Designing an antibody Fv against a PemK/MazF-like toxin

Our target is a PemK-like, MazF-like toxin of a type II toxin-antitoxin system from the Haloferacales, and we may be looking at just one domain of it.

Target sequence: MLLEQGAIIWAVDPFKDNGEGRPWLVIGNSEAPFHGEQYICLALTSKTYHDEALPLREDDYDDAPLSMQSHIMPWSVATIERKDIERYVTAVGRHPLEKALERLGRYIDIDD

Starting antibody Fv: VH: QVQLLESGAELARPGASVKLSCKASGYTFTKYSMQWVRQRPGQGLEWIGAIIIFSGDARYSQKFKGKATLTADTSSSTASMQLSSLASEDSAVYYCARDSEPIAYWGQGTSVTVSS VL: DIQMTQSPSSLSASLGGKVTITCKANQDINGLLAWYQHKPGKGPRLLIYYGSKLESGISSRFSGSGSGRDYSFSISNLEPEDAATYYCLQSVKLPLTFGGGTKLEIK

Modelled complex:
């Protein structure tokens, strides 16, 4: 079975070379090439570094909330390989996913 | 209520295999990993491995590769660990734990005794 | 792999007293450190997570502090039920690793 959109996973951080994991939100859908072997994700942070980070509230989670106050960083996009996924720890519902994708869409729209 | 109910004590001979089960209830089984930990007599806690329930992907401590096999049955909400080629060193209490970061919910433990 | 060095391996203390246990990692673990109480015949019980956060339903007599590589755990106003073995656990990366444990006896 493949991970669904909205899954919150712990995976090796591709931007660090020490094997350290961090939490990621799965945003990629089944139309993406290599879906299931790779997943398009946004990073989560427990610190607020920027006003554009989206806070997750208890009712944003499908089940158990993360114990630390967490924010989606909708500009922090990475493709996460299945082999680097260490843990699946909760999921978010449709609303926070839509909000994150809308924000990301603003950043990558074609300039006119 | 999150509950993890582990299977009963096992008595096995050297060279045999056993399969331990962990039945989950009170949460969405497929939206978490399950962690497995053991404690040998007189020793501390040791991490064995983790399984991502939804995908069936497992990760193992190097010490337990080839010894432990983690599986899950989503239809019965049951995670399982098979221990193969049992030796006396495998005598321990084995725990399952739901991983919701932090790892807060634990089973009561399954005792495995390997003796001739 | 991350090595967790827990001290002391055992200790004895009086009712109403205070004890402190330490864990040191061989690399920075970003506060991803939990403390567990373990009694024979029961599963480990989460007390403290993220280095200092108290788990729901756990007495405020338990506390944790630290950052980077160095973490401390304390129990104040010791009660007979606190006799147990205590473990730290890092969760920044696999393999997950526990400290060696501290057996607490109440005299």
């Amino acid at each position: 079975m493949l991970l669904e959109q909205g899954a919150i996973i712990w995976a090796v951080d591709p931007f660090k070379d020490n094997g350290e994991g961090r939490p990621w939100l799965v945003i990629g859908n089944s139309e993406a090439p290599f879906h299931g072997e790779q997943y398009i994700c946004l990073a989560l942070t427990s610190k607020t570094y920027h006003d554009e980070a989206l806070p997750l509230r208890e009712d944003d989670y499908d089940d158990a909330p993360l114990s630390m106050q967490s924010h989606i960083m909708p500009w922090s996009v990475a493709t996460i390989e299945r082999k680097d996924i260490e843990r699946y720890v909760t999921a978010v519902g449709r609303h926070p996913l839509e909000k994150a994708l809308e924000r990301l869409g603003r950043y990558i729209d074609i300039d006119d | 209520q999150v509950q993890l109910l582990e299977s009963g004590a096992e008595l096995a001979r050297p060279g045999a295999s056993v399969k331990l089960s962990c039945k989950a209830s009170g949460y969405t089984f497929t939206k978490y990993s399950m962690q497995w930990v053991r404690q040998r007599p007189g020793q501390g806690l040791e991490w064995i491995g983790a399984i991502i329930i939804f995908s069936g992907d497992a990760r193992y401590s190097q010490k337990f590769k080839g010894k432990a096999t983690l599986t899950a049955d989503t239809s019965s909400s049951t995670a399982s660990m098979q221990l193969s080629s049992l030796a006396s060193e495998d005598s321990a209490v084995y725990y399952c734990a739901r991983d919701s970061e932090p790892i807060a919910y634990w089973g009561q433990g399954t005792s495995v005794t390997v003796s001739s | 792999d991350i090595q967790m060095t827990q001290s002391p391996s055992s200790l004895s203390a009086s009712l109403g007293g205070k004890v402190t246990i330490t864990c040191k990692a061989n690399q920075d673990i970003n506060g991803l450190l939990a403390w567990y109480q373990h009694k024979p015949g029961k599963g480990p019980r989460l007390l403290i997570y993220y280095g200092s956060k108290l788990e729901s339903g756990i007495s405020s007599r338990f506390s944790g502090s630290g950052s980077g590589r160095d973490y401390s755990f304390s129990i104040s106003n010791l009660e007979p039920e606190d006799a147990a073995t205590y473990y730290c656990l890092q969760s920044v990366k696999l393999p997950l690793t526990f400290g060696g444990g501290t057996k607490l006896e109440i005299k």

The site centers on the target's strand from E86 to V89 and the short helix before it, with neighboring loops, W10 and the N-terminus around them. Numbering runs sequentially along each chain, without an antibody numbering scheme. Every structure and every verdict on binding here comes from computation, not measurement.

Trial 1. We begin with heavy-chain S33R/I52M/F54T and light-chain K53F, and the design ranks lower. The antibody settles into a different pose. Heavy-chain S33 had hydrogen-bonded to the backbone of the target's Y88, while heavy-chain I52 and F54 lay against that residue. Their replacements face the target's E58 and L66 to Q69 instead, and the light-chain phenylalanine finds no lasting partner. Losing the hold around Y88 is a plausible cause. The starting Fv remains our working design.

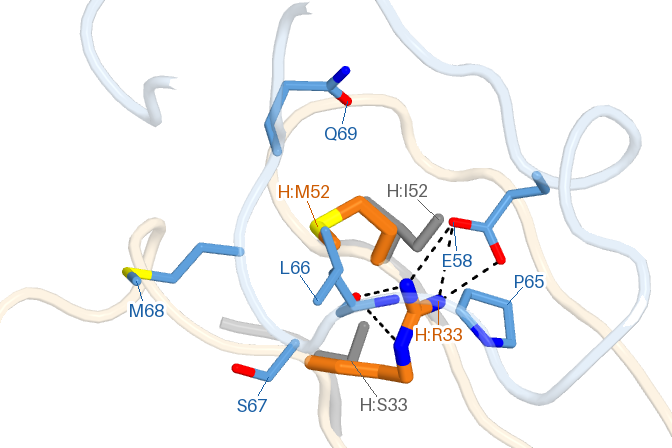
Heavy-chain S33R/I52M near the target's E58 and P65 to Q69, with the old binder laid onto the new pose, old side chains gray, new ones orange and target residues blue. In every panel, a dashed line is a polar contact in that particular model; a bond that most other predictions lack is treated as absent in the text.

Trial 2. With heavy-chain Y32F and light-chain K53I/L94R, predicted affinity falls sharply. No reliable pose emerges, so we can reason only from the old contacts. Heavy-chain Y32 hydrogen-bonds to the target's D63 and the backbone of A64, and phenylalanine lacks the hydroxyl for such bonds. The light-chain mutations also alter side chains touching the target's M68 and E86, so we cannot assign blame. We keep none of them.

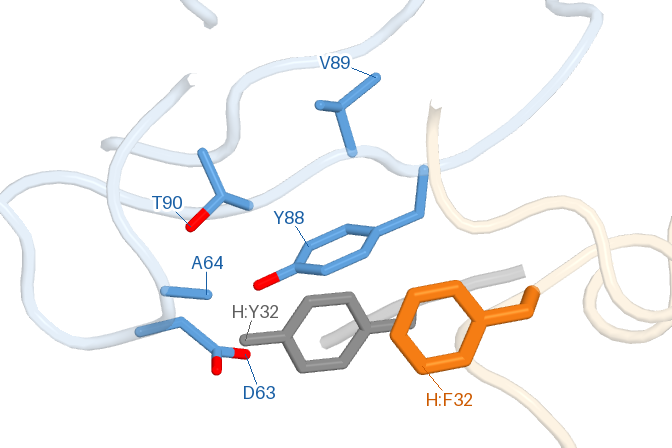
Heavy-chain Y32F beside the target's D63, A64 and Y88 to T90.

Trial 3. Heavy-chain Y32P/F54M/D57P with light-chain N30L ranks far lower and is discarded. Again the placement is uncertain. The original side chains reached the target's D63, N-terminus, R82 and E20, respectively. Proline and leucine side chains cannot supply the old hydrogen bonds or the salt bridge to R82, and the prolines may also distort the heavy-chain loops.

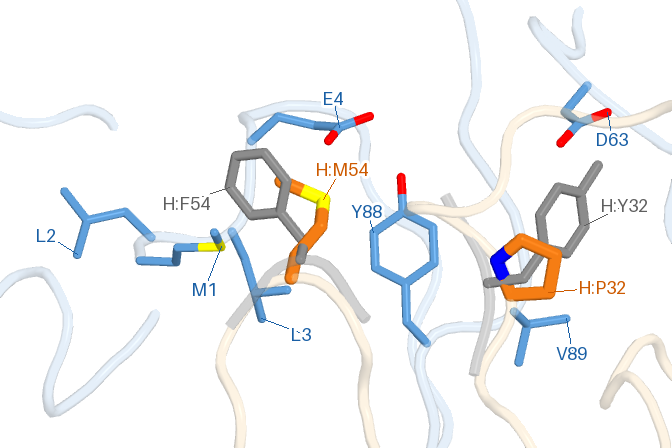
Heavy-chain F54M/Y32P with the target's M1 to E4, D63, Y88 and V89.

Trial 4. Next come heavy-chain Y32F/S33A/E101P and light-chain V92I, giving what is expected to be a much weaker binder. The model cannot place it convincingly. The heavy-chain mutations strip two hydroxyls and the carboxylate that paired with the target's R87, which could undermine the polar center of the interface. The working design stands.

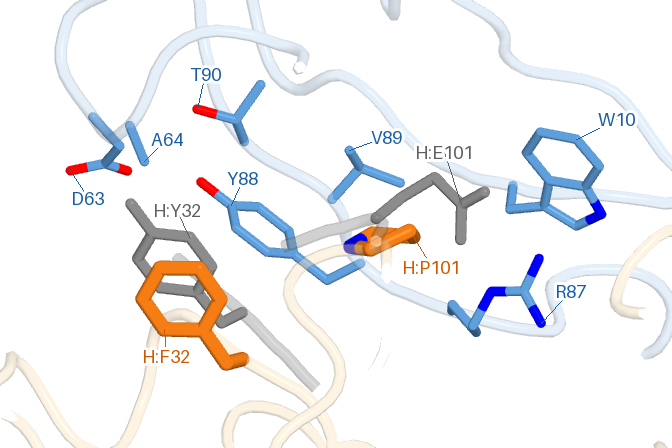
Heavy-chain Y32F/E101P near the target's W10, D63, A64 and R87 to T90.

Trial 5. Under heavy-chain T30D/S100D and light-chain L32V, the modelled interface deteriorates badly. Neither aspartate gains a real partner, while the valine still meets the target's W10. Elsewhere, heavy-chain K31 and Y32 lose contact with the target's Y88 and T90, and heavy-chain R59 loses its bond to the target's K83 backbone, although new contacts form with R87 and S67. Unpaired negative charges may be costly against this acidic protein. We set the variant aside.

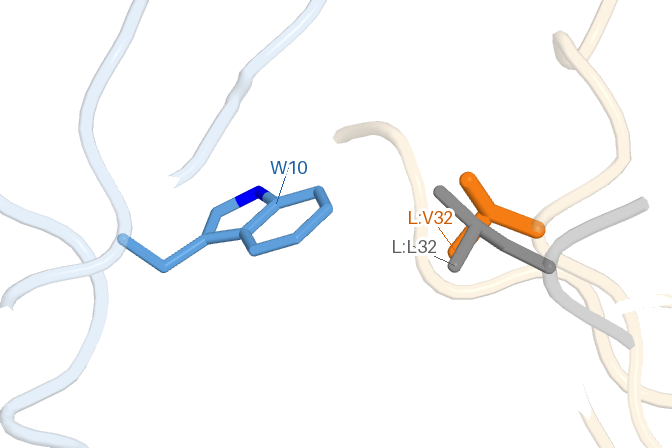
Light-chain L32V next to the target's W10.

Trial 6. With heavy-chain S100G and light-chain V92I, predicted affinity rises. The isoleucine preserves the valine's contact with the target's E20 and its backbone bonds to W10 and G21. The glycine, like the serine, only grazes the target, and light-chain N30 picks up a hydrogen bond to the target's K47. Glycine may let the CDR-H3 loop settle more comfortably, but these small changes do not clearly explain the gain. Both mutations enter the working design.

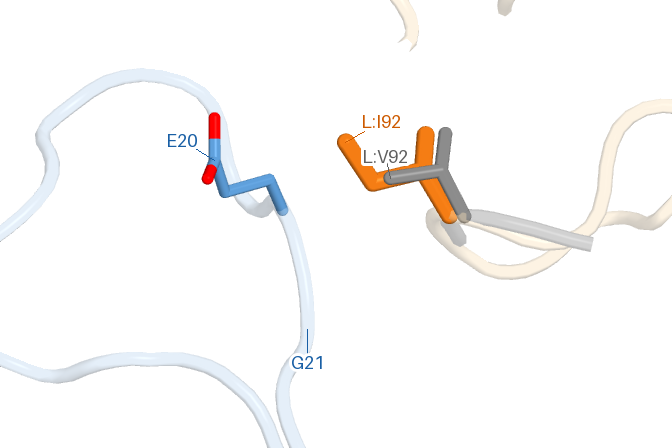
Light-chain V92I alongside the target's E20 and G21.

Trial 7. Heavy-chain S33E/Q35T and light-chain G31R/S91V together rank much lower, and we drop them. There is no trustworthy pose to inspect. Heavy-chain S33 and light-chain S91 had both hydrogen-bonded to the target's central strand, at Y88 and R87. Larger side chains could crowd that close approach, and the glutamate brings negative charge near the target's E86.

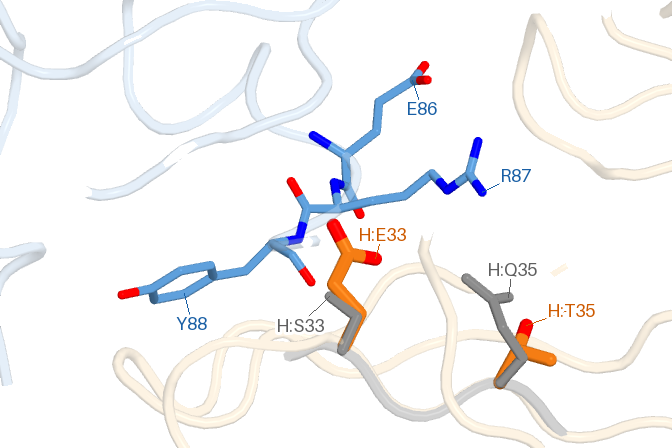
Heavy-chain S33E/Q35T by the target's E86, R87 and Y88, with the variant laid onto the earlier design's pose.

Trial 8. We try light-chain N30D/L94R, and predicted affinity falls steeply. The asparagine had bonded to the target's K47 and the leucine lay against its E86, so both new charges look complementary. Yet the model finds no dependable pose, and the old contacts do not tell us why. The working design is unchanged.

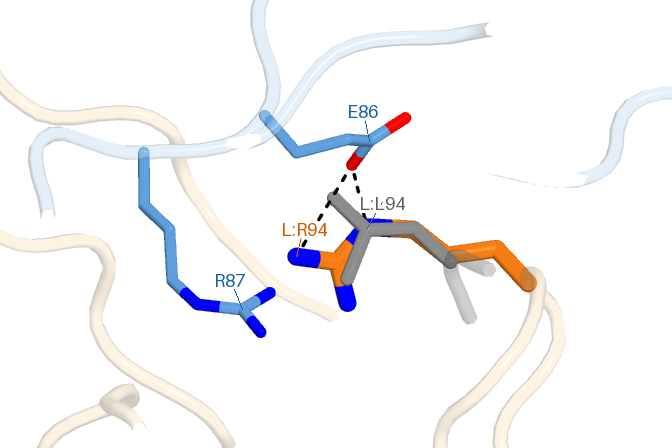
Light-chain L94R near the target's E86 and R87.

Trial 9. For heavy-chain F54M/G100R with light-chain K53Y/S91R, the modelled interface deteriorates. The methionine keeps most of the phenylalanine's contacts, and the tyrosine still touches the target's M68. Heavy-chain R100 gains a salt bridge to the target's D63, while heavy-chain T28 loses its bonds to that residue. Light-chain R91 trades a backbone hydrogen bond for a positive charge close to the target's R87, a repulsion that may outweigh the gains. Nothing carries forward.

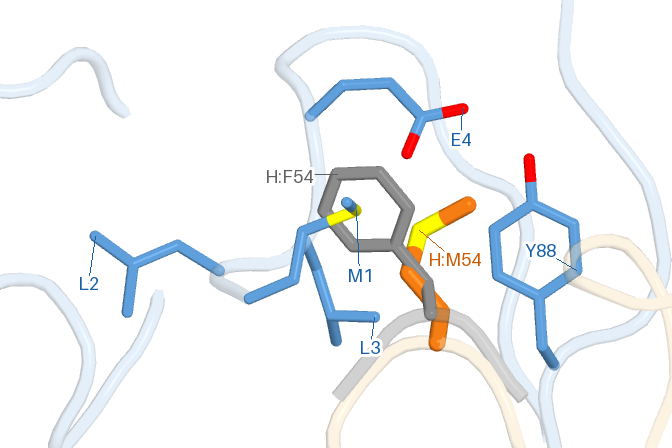
Heavy-chain F54M with the target's M1 to E4 and Y88.

Trial 10. The combination of heavy-chain Y32F and light-chain L94R/L96Y is expected to be a far weaker binder, so we leave it behind. Light-chain L96 had no stable contact to lose, and without a credible pose we cannot see what tyrosine does there. The other two mutations recur from trial 2, again removing the hydroxyl near the target's D63 and changing the side chain facing its E86.

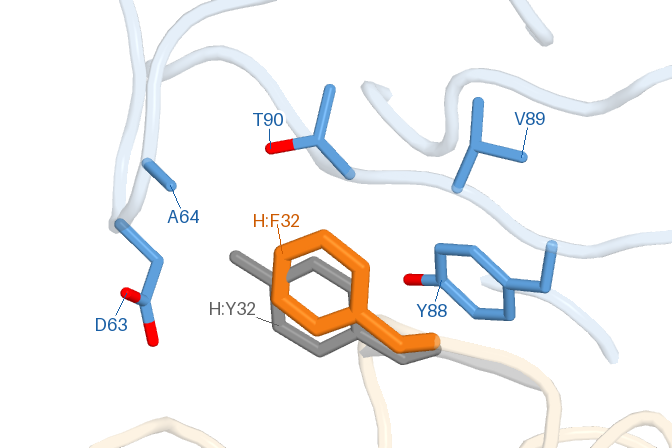
Heavy-chain Y32F near the target's D63, A64 and Y88 to T90, with the variant laid onto the earlier design's pose.

Trial 11. Heavy-chain Y32F/S33A/E101P, this time with light-chain L32Q, ranks far below the working design and is rejected. Its pose is unresolved, as in trial 4. Heavy-chain E101 had touched the target's W10 and V89 and formed a salt bridge with R87. The same result with two different light-chain mutations points toward the heavy-chain trio, without singling out a member.

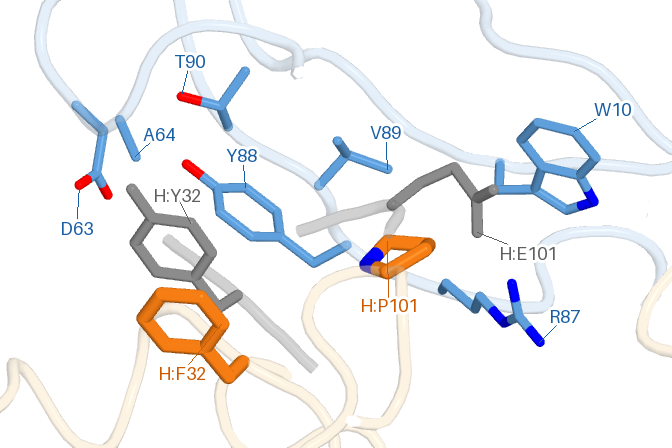
Heavy-chain E101P/Y32F among the target's W10, D63, A64 and R87 to T90.

Trial 12. With light-chain L32Q/Y49L/L96Y, the modelled interface improves. The glutamine maintains contact with the target's W10, while the leucine at framework position 49 largely lets go of the target's S67. The tyrosine reaches where the old leucine did not, hydrogen-bonding to the target's E86 and R87, which makes it a plausible contributor. The heavy chain adjusts too: T28 and K31 give up bonds to the target's D63 and D62, while T30, Y32 and S33 gain contacts with its M1, Y88 and E86 backbone. All three mutations join the working design.

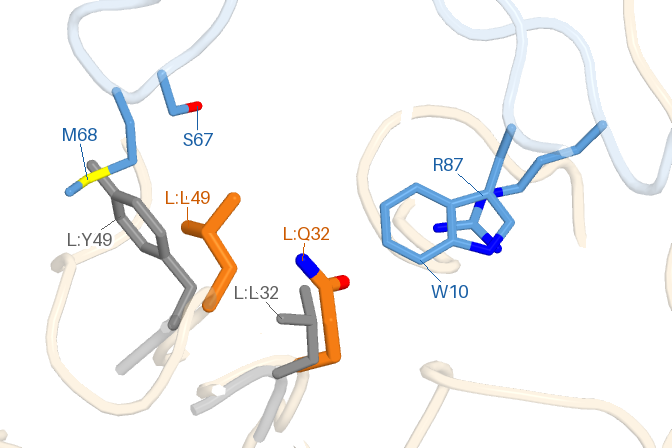
Light-chain L32Q/Y49L with the target's W10, S67, M68 and R87.

Trial 13. Adding heavy-chain I52L and light-chain N30D/K53I/L94R gives a design expected to be a stronger binder. Light-chain D30 turns a hydrogen bond with the target's K47 into a salt bridge. Light-chain R94 forms another with the target's E86, as light-chain Y96 releases that residue. The heavy-chain leucine extends its contact from the target's E86 to I85, and the light-chain isoleucine covers the target's S67 and M68 without lysine's charge. The same N30D/L94R pair ranked far lower in trial 8, so its value seems to depend on the surrounding residues. We adopt all four.

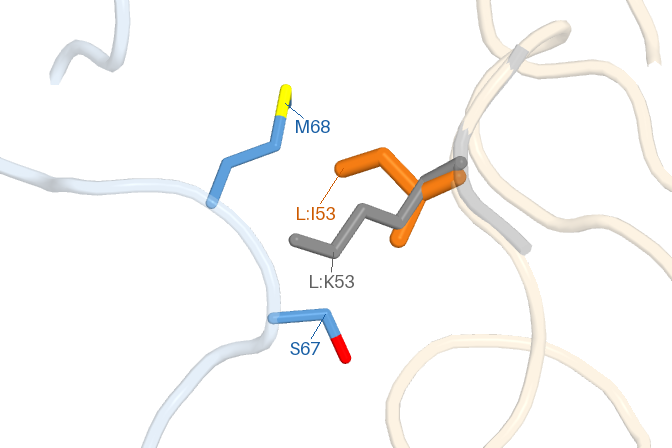
Light-chain K53I beside the target's S67 and M68.

Trial 14. Heavy-chain D99E/E101Q with light-chain Y50Q/I53F makes predicted affinity fall a long way. Heavy-chain E101 had bonded to both the side chain and backbone of the target's S67, and to R87. Glutamine bonds to the backbone of P65 and S67 but loses the link to R87, and heavy-chain G100 and S33 also lose their bonds to the central strand. Light-chain Q50 retains the target's M68 but not S67. Conservative-looking mutations seem to loosen a closely fitted network, and we keep the working design.

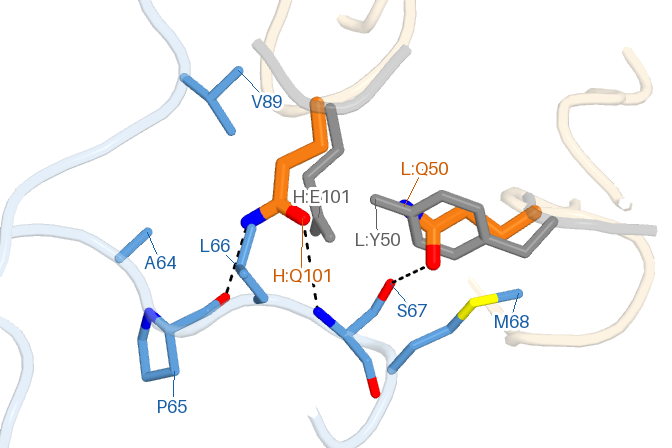
Heavy-chain E101Q and light-chain Y50Q by the target's A64 to M68 and V89.

Trial 15. After heavy-chain S33Y and light-chain I53S/R94I, the modelled interface deteriorates markedly. The tyrosine spreads over the target's I85 to R87, but heavy-chain L52 loses its contacts there, perhaps displaced by the ring. The light-chain serine hardly reaches the target's M68, and the isoleucine touches its E86 without the salt bridge. The added contacts apparently do not repay these losses, and the variant is dropped.

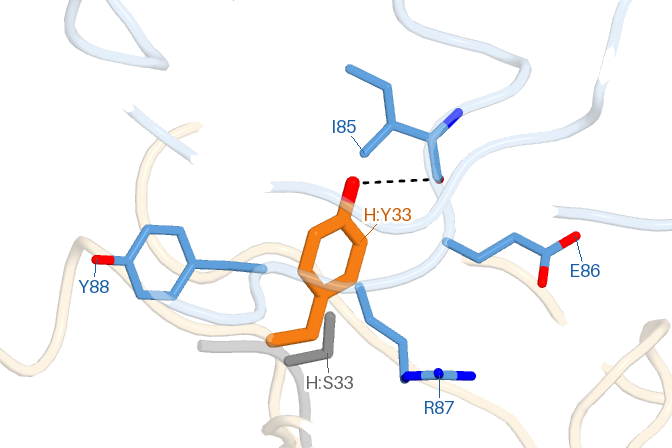
Heavy-chain S33Y against the target's I85 to Y88.

Trial 16. Heavy-chain D99E/E101N with light-chain I92L/Y96Q ranks lower. The heavy-chain glutamate and light-chain leucine keep their predecessors' contacts. The shorter asparagine, however, touches the target's V89 and gives up the bonds to S67 and R87, while the glutamine loses the tyrosine's bond to R87. As in trial 14, heavy-chain S33 and G100 lose their bonds to the central strand, again suggesting that this network matters. We retain none of these mutations.

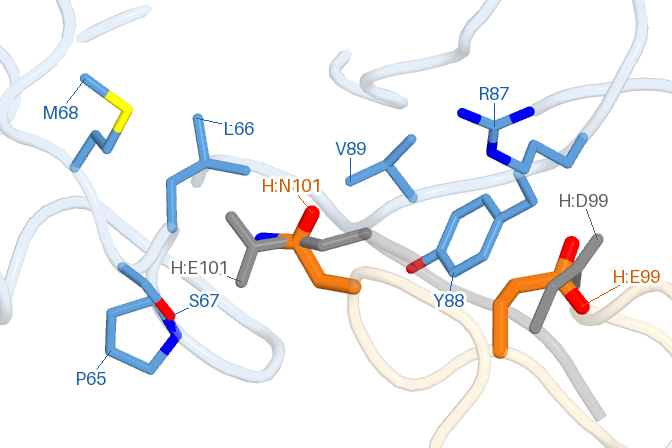
Heavy-chain E101N/D99E near the target's P65 to M68 and R87 to V89.

Our best design is therefore the one from trial 13, carrying heavy-chain I52L/S100G and light-chain N30D/L32Q/Y49L/K53I/V92I/L94R/L96Y. It ranks far higher than the start, and its interface is predicted with confidence.

Final antibody Fv: VH: QVQLLESGAELARPGASVKLSCKASGYTFTKYSMQWVRQRPGQGLEWIGAILIFSGDARYSQKFKGKATLTADTSSSTASMQLSSLASEDSAVYYCARDGEPIAYWGQGTSVTVSS VL: DIQMTQSPSSLSASLGGKVTITCKANQDIDGQLAWYQHKPGKGPRLLILYGSILESGISSRFSGSGSGRDYSFSISNLEPEDAATYYCLQSIKRPYTFGGGTKLEIK

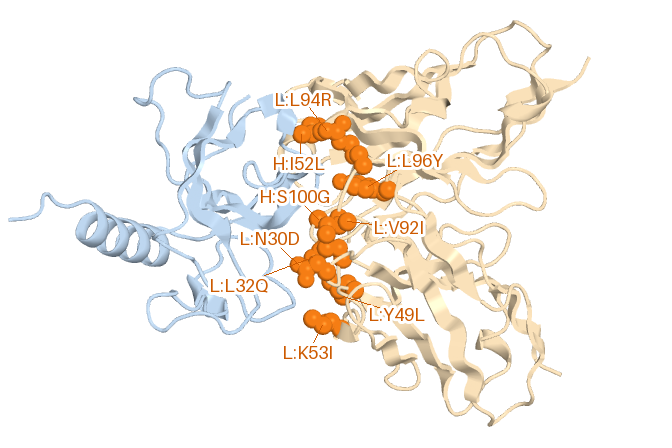
The whole final complex, with the target pale blue, the binder pale orange and side chains that differ from the start as orange spheres.

So what does this target want? Since mutations always came in groups, we read these preferences as patterns. The predictions favor a close polar fit along the target's E86 to Y88: small residues at heavy-chain 33 and 100, glutamate at heavy-chain 101 bridging the target's S67 and R87, and tyrosine at light-chain 96 bonding to R87. They also favor keeping heavy-chain Y32 for the target's D63, since every variant that replaces it ranks far lower.

Around that center, the predictions favor complementary charges: heavy-chain D57 for the target's R82 and, in the right surroundings, light-chain D30 and R94 for its K47 and E86. Heavy-chain R59 bonds to the target's backbone around K83. Hydrophobic or aromatic side chains suit heavy-chain 52 and 54, by the target's I85 and N-terminus, and light-chain 50 and 53, over its M68, while isoleucine suits light-chain 92 beside its E20.

The predictions disfavor bulk or charge at heavy-chain 33 and 100, replacing heavy-chain E101, prolines in the heavy-chain contact loops, and arginine at light-chain 91, next to the target's R87.